# Editing a minibinder against a DUF1273 protein

A methionine on one helix of the target, a DUF1273 domain-containing protein from Eubacteriales, lies where the first and fourth helices of a 75-residue minibinder both reach it. All structures here are predicted, and the binding outcomes are computed from them, not measured.

Target sequence: MFASQENGRKDISVCFTGHRAIPPQELPALTERLDRVLEALYQHGFRDFICGGALGFDTLAAQRILLMRTHHADVRLRLAIPCSTQSARWKASDCLIYEQLLYAADETVVLSSHYYEGCMYMRNRYMVDNSAFCVCYLNRQKGGTMYTALYAMQEGLPLLNLAIASDCERLIQKTKV

Starting binder: MKTKLKKLLQKLAKRVLQLGEDGDDEDVKKLLEDFKKEADDVDDDDVAEVVKALKSAPNVVKKIFVAMRYFNQLN

Structure prediction before any mutation:
């Protein structure tokens, strides 16, 4: 019986969770910080990056991971999709970006053929269960992002919030030797 | 005792998750008080520091953020 998958892939995987809307004034600083954190995670040995494919932070994270892959060829983007109809009500420009991400990703897992109440939470649990590190963008009240971060905490994953610059600088400083 | 603090924080996270997203602030306040009671039984400077930070945080959401930050620092 082979058990290598239990430790190997999870140990190099990072999941991403965040708000579905990013205020435009926050976007430049968030993007810069995300890029720096992604590079630091790569230098720590992470290679498998798992995103939910939703609008907002999920899309931003996936796009920045794909950019990192252009200069670190062993970076992998995995998309965890809650249901096959996730984009059914999105406007055309958002659907185009989503389709480009689906095409470019190294792996896509579709967890359900149909929408059901709770499918987003089950997707988020899947991401955490398959990761050894969680990166979040959490600066609002309760919601799905907070749920996912609390679940990561319950499961013992290291958790880094991109909304908190000092936490990100701690990780980045550890990689500069 | 970093292991004990980590376990207390994970227990808090589990209990808040069990309330679901519909849990109101009073329910979360009760869970935070239970955490403080369990923390008081542990004679540890790191645990005492977390309790102090939770007390000074202005609301339930900020108290949860404090707990998350301390958990992250243990990793």
């Amino acid at each position: 019986m082979f058990a290598s998958q239990e430790n190997g892939r999870k140990d190099i995987s990072v999941c991403f969770t965040g708000h579905r809307a990013i205020p435009p004034q926050e976007l430049p600083a968030l993007t810069e910080r995300l890029d720096r954190v992604l590079e630091a995670l790569y230098q720590h040995g992470f290679r498998d990056f798992i995103c939910g494919g939703a609008l907002g932070f999920d899309t931003l994270a996936a796009q920045r991971i794909l950019l990192m892959r252009t200069h670190h060829a062993d970076v992998r983007l995995r998309l965890a999709i809650p249901c096959s109809t996730q984009s059914a009500r999105w406007k055309a420009s958002d659907c185009l970006i989503y389709e480009q991400l689906l095409y470019a990703a190294d792996e896509t897992v579709v967890l359900s053929s149909h929408y059901y109440e709770g499918c987003m939470y089950m997707r988020n649990r899947y991401m955490v269960d398959n990761s050894a590190f969680c990166v979040c963008y959490l600066n609002r009240q309760k919601g799905g992002t907070m749920y996912t971060a609390l679940y990561a905490m319950q499961e013992g994953l290291p958790l880094l919030n991109l909304a908190i610059a000092s936490d990100c600088e701690r990780l980045i400083q550890k990689t500069k030797v | 005792m970093k292991t004990k603090l980590k376990k207390l924080l994970q227990k808090l996270a589990k209990r808040v998750l069990q309330l679901g997203e519909d849990g109101d602030d009073e329910d979360v306040k009760k869970l935070l008080e239970d955490f403080k009671k369990e923390a008081d039984d542990v004679d540890d400077d790191d645990v005492a520091e977390v309790v102090k930070a939770l007390k000074s945080a202005p609301n339930v959401v900020k108290k949860i953020f404090v707990a998350m930050r301390y958990f992250n620092q243990l990793n």

Each trial edits the reference, meaning the best binder so far.

## F71A

In binder helix 4, F71 rests against that methionine, target M153, and nearby G156 and L157. With F71A, the binder is predicted to bind far less tightly. No reliable pose emerges, probably because a methyl group cannot cover the surface the ring did.

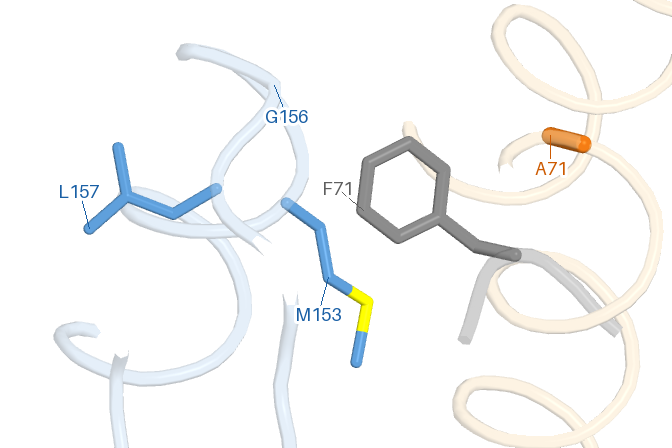
F71A beside target M153, G156 and L157, with the old side chain gray, the new one orange and target residues blue. Here and below, any dashes link polar atoms that lie close in one sampled model; the text counts only contacts that most of the models share.

## F71W

The next edit enlarges the same ring over target M153, G156 and L157. As for F71W, the binder ends up binding better in the prediction. Tryptophan keeps those contacts and adds a hydrogen bond to the target's L157 backbone, while binder N72 gains one to target R170. A broad ring that can donate a hydrogen bond seems to suit this spot. The variant becomes the reference.

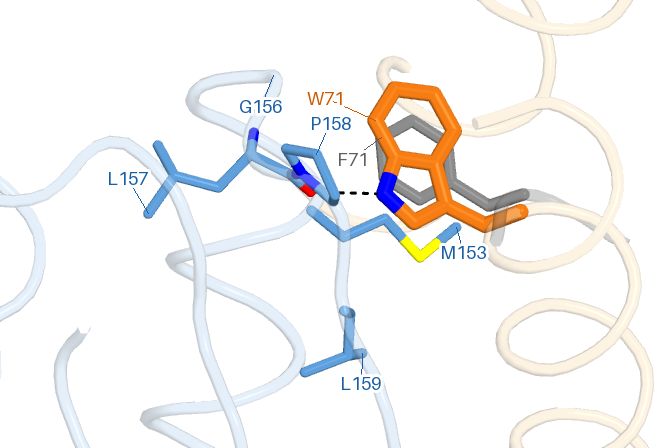
F71W with target M153, G156, L157, P158 and L159.

## K62E and N72D

Both edits fall in helix 4, where K62 lies near the like-charged target R140, and N72 touches target D167 and hydrogen-bonds to R170 and the L159 backbone. For this variant, we'd expect binding to be far weaker than the reference's. The pose shifts, E62 meets target I164, and D72 holds no steady contact. Aspartate lacks asparagine's donor group and may be repelled by D167, though neither edit is tested alone.

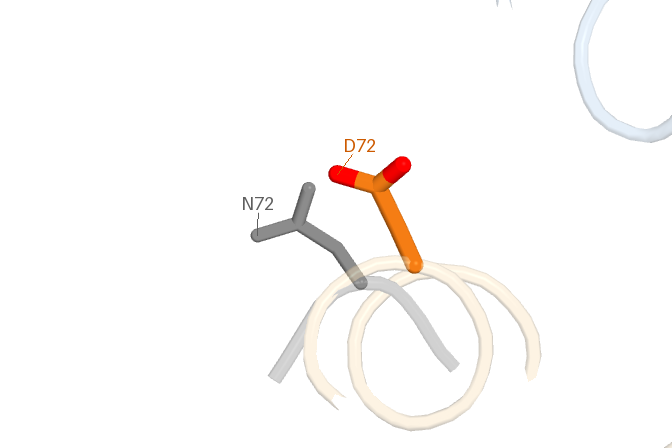
N72D, with the old binder laid onto the new pose and no target residue near enough to draw.

## A13E

A13, in binder helix 1, nestles against target M153 and Q154. The predicted affinity conferred by A13E trails the reference's by a wide margin. The binder finds no dependable placement, suggesting that this close approach cannot accommodate a longer, charged side chain.

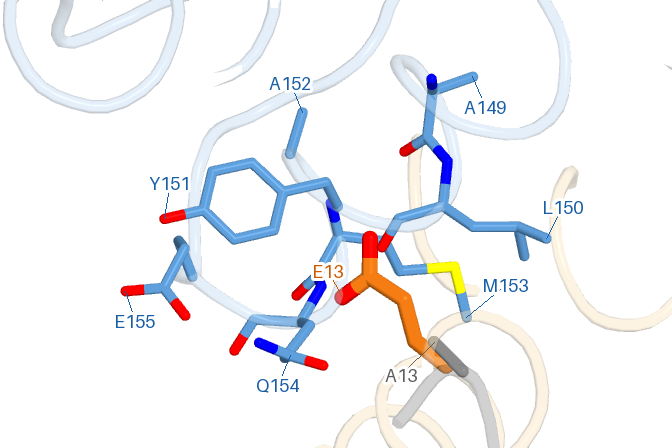
A13E laid onto the earlier pose, beside target A149 through E155.

## M68A

From helix 4, M68 reaches a hydrophobic patch of target L138, A149, L150 and L159. With M68A, the modelled binder holds the target less tightly. Alanine only grazes target M153 and L159, and binder N72 loses its bond to target R170. The long, flexible methionine probably fills space that alanine leaves empty.

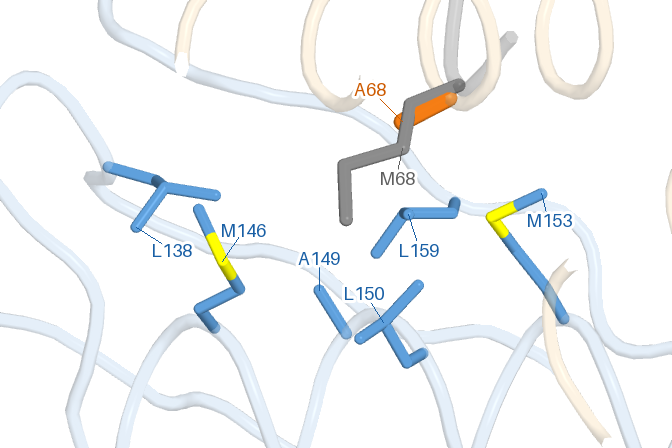
M68A among target L138, M146, A149, L150, M153 and L159.

## W71L

Binder W71 covers target M153, G156 and L157 and bonds to the L157 backbone. As for W71L, the binder ends up with far worse predicted binding. No trustworthy pose is found. Since both leucine and alanine fall short of the rings, this position appears to need a broad aromatic face as well as hydrophobicity.

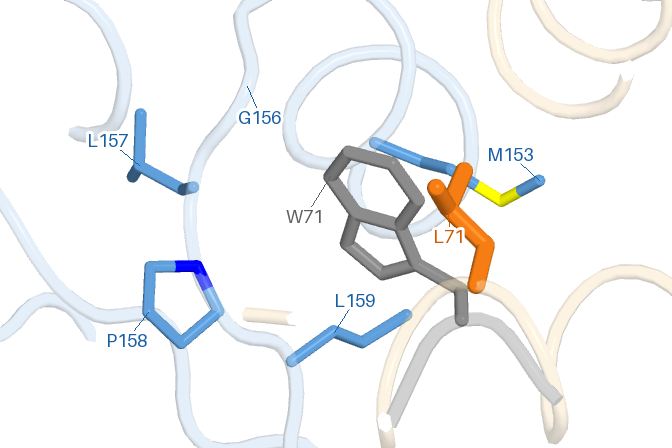
W71L laid onto the earlier pose, near target M153 and G156 through L159.

## Q10R

In helix 1, Q10 hydrogen-bonds to the backbone of target Q154. For the Q10R variant, we'd expect binding on par with the reference's. Arginine preserves the bond and also touches target G156, so either long donor seems adequate. The reference keeps Q10.

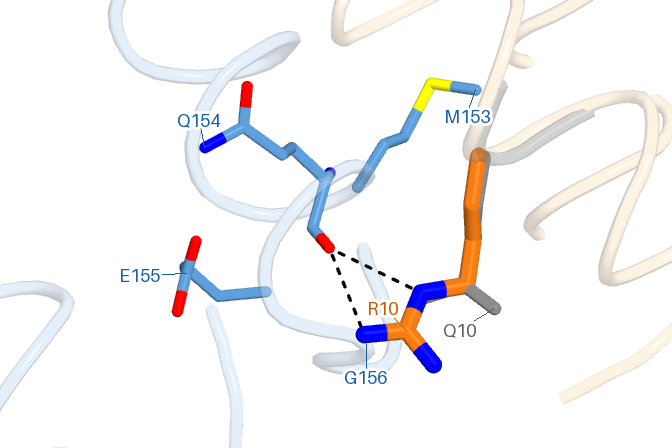
Q10R beside target M153, Q154, E155 and G156.

## R69K

R69, in helix 4, leans on target I164 and forms a salt bridge with D167. The computed affinity conferred by R69K roughly equals that of the reference. Lysine merely brushes D167, which suggests that arginine's contacts add little, at least while the positive charge remains. R69 stays.

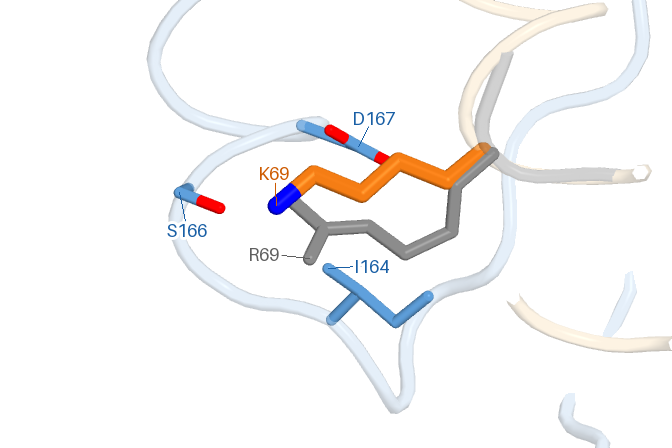
R69K near target I164, S166 and D167.

## L17I

L17, in helix 1, lies against target Y147, L150, Y151 and Q154. With L17I, the binder is predicted to bind about as tightly. Isoleucine reaches the same residues, so this largely nonpolar surface seems indifferent to the branching. L17 is retained.

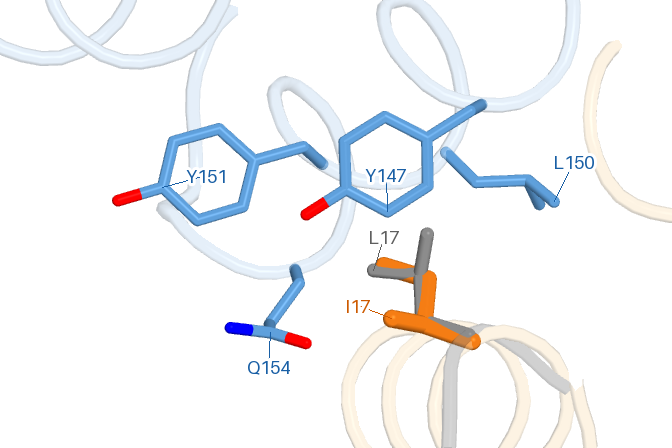
L17I against target Y147, L150, Y151 and Q154.

## A13I and N72S

Binder A13 sits against target M153 and Q154, while binder N72 bonds to target R170 and the L159 backbone. As for this pair, the binder ends up binding far worse in the model. It has no convincing pose. Isoleucine may crowd the target helix, as glutamate may have, and serine may be too short for asparagine's bonds, but their effects cannot be separated.

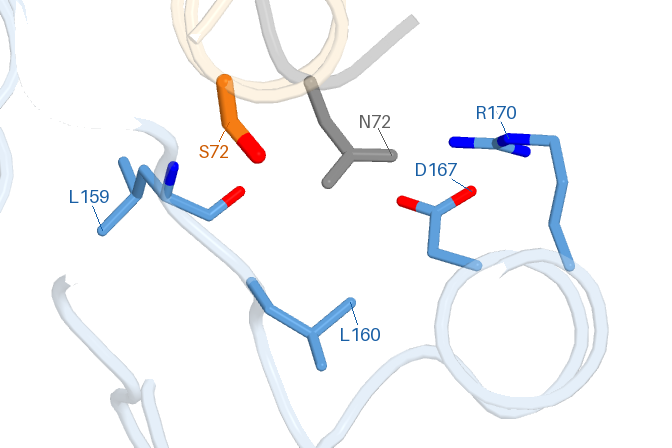
N72S laid onto the earlier pose, near target L159, L160, D167 and R170.

## Q73R

Near the end of helix 4, Q73 makes only glancing contact with target R170. For the Q73R variant, we'd expect stronger binding than the reference's. Arginine's contact is just as faint. Binder K62 no longer sits near target R140, but that also happens with L17I without benefit, so the contacts do not explain the gain. Q73R is carried forward.

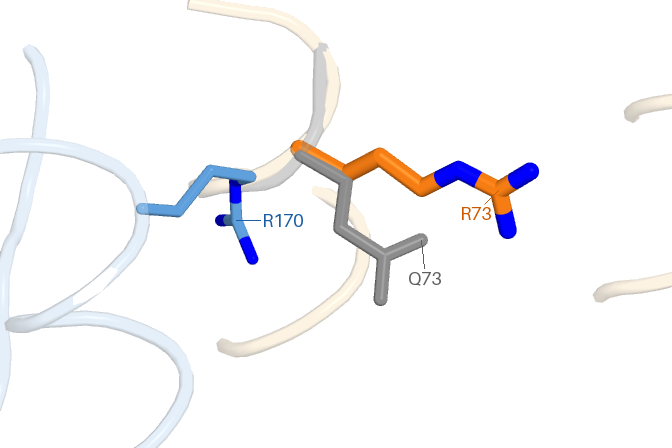
Q73R near target R170.

## V61I and F65I

One turn apart in helix 4, V61 touches target Q141, and F65 touches target L138 and M146. The predicted affinity conferred by V61I and F65I exceeds that of the reference. I61 spans target L138, R140, Q141 and M146, I65 meets L138, N139 and I164, and binder M68 gains target M153. The isoleucines may fit the target's loop more snugly, though the credit belongs to the pair. Both enter the reference.

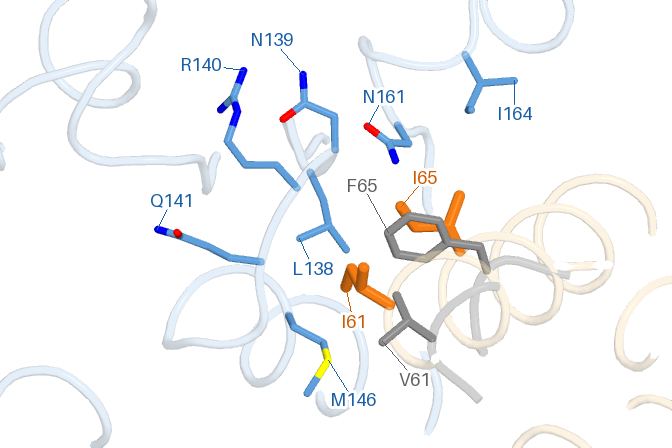
V61I and F65I with target L138 through Q141, M146, N161 and I164.

## A67L and N72H

In helix 4, A67 scarcely reaches target M153, and N72 bonds to target R170 and the L159 backbone. With A67L and N72H, the binder is expected to bind far less tightly. Leucine remains peripheral, and histidine bonds to the target's L159 and D167 backbones but loses R170. Binder A13 and V16 lose target L150, and binder L17 loses target Y151. Added bulk at either position may unsettle helix 1.

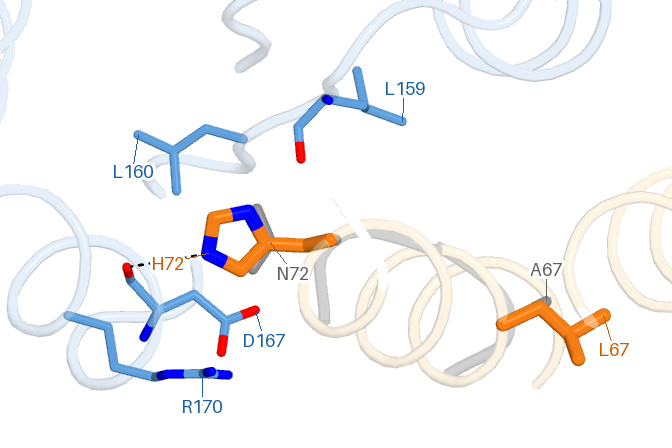
N72H and A67L, with target L159, L160, D167 and R170.

## K14L

K14, in helix 1, lies alongside target Q154. As for K14L, the binder ends up with much poorer predicted binding. No credible pose results. Leucine may be ill suited to a polar edge, but the lost contact hardly explains so large an effect.

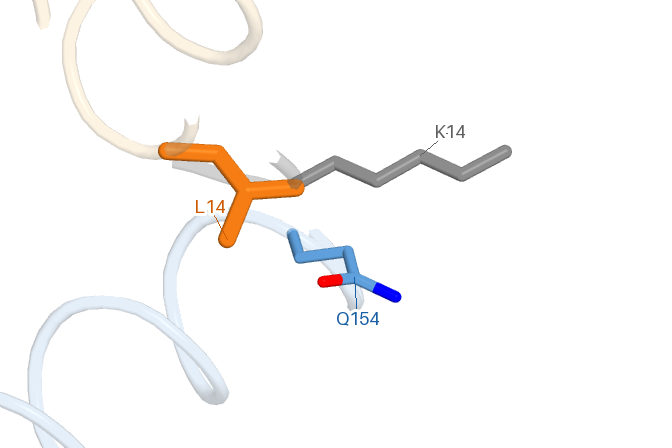
K14L beside target Q154.

## L17K

This edit places a charge where binder L17 meets target Y147, L150, Y151 and Q154. For the L17K variant, we'd expect weaker binding than the reference's. Lysine keeps these neighbours and hydrogen-bonds to Q154, but comes near the positive target R125, and binder D25 loses its salt bridge to target K142. Repulsion is a plausible cause, consistent with uncharged isoleucine being tolerated.

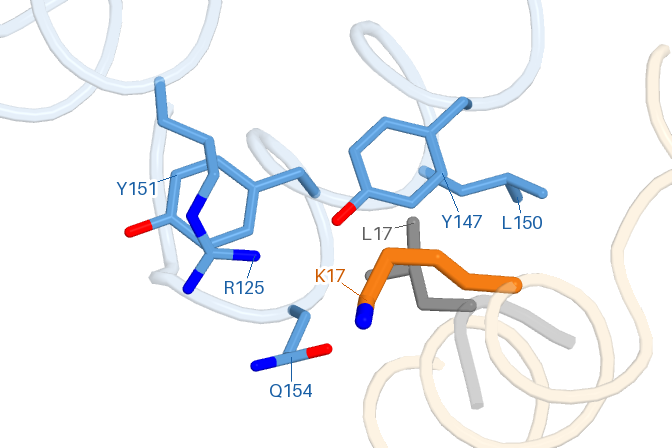
L17K with target R125, Y147, L150, Y151 and Q154.

## The final design

The best design combines V61I, F65I, F71W and Q73R. Its interface is modelled with confidence, and it is predicted to bind far better than the starting binder.

Final binder: MKTKLKKLLQKLAKRVLQLGEDGDDEDVKKLLEDFKKEADDVDDDDVAEVVKALKSAPNVIKKIIVAMRYWNRLN

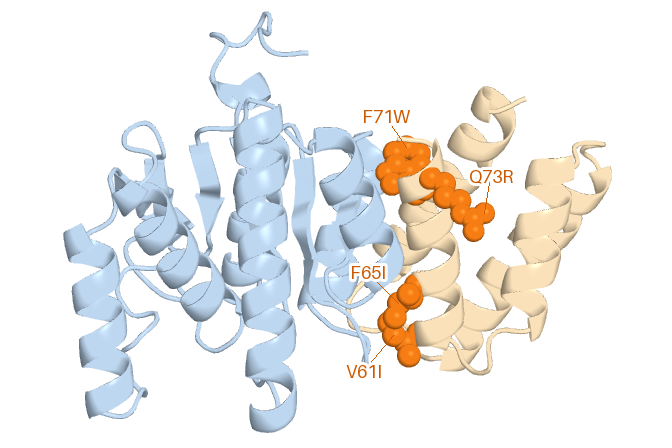
The final complex, with the target pale blue, the binder pale orange and side chains that differ from the start as orange spheres.

## What the target wants

The predictions favor nonpolar coverage of the target surface around L138, L150 and M153. In binder helix 4, that means a broad aromatic at 71, preferably tryptophan, a long hydrophobic side chain at 68, and isoleucines together at 61 and 65. In helix 1, they favor alanine at 13, lysine at 14, and leucine or isoleucine at 17.

Among the binder's polar positions, 10 accepts glutamine or arginine, 69 accepts arginine or lysine, and arginine is preferred at 73 for unclear reasons. Asparagine is the cautious choice at 72, bonding to target R170 and the L159 backbone, although every replacement came with a second edit.

The predictions argue against shrinking binder position 68, removing the ring at 71, placing glutamate and probably other bulky residues at 13, using leucine at 14, or bringing a positive charge toward target R125 from position 17.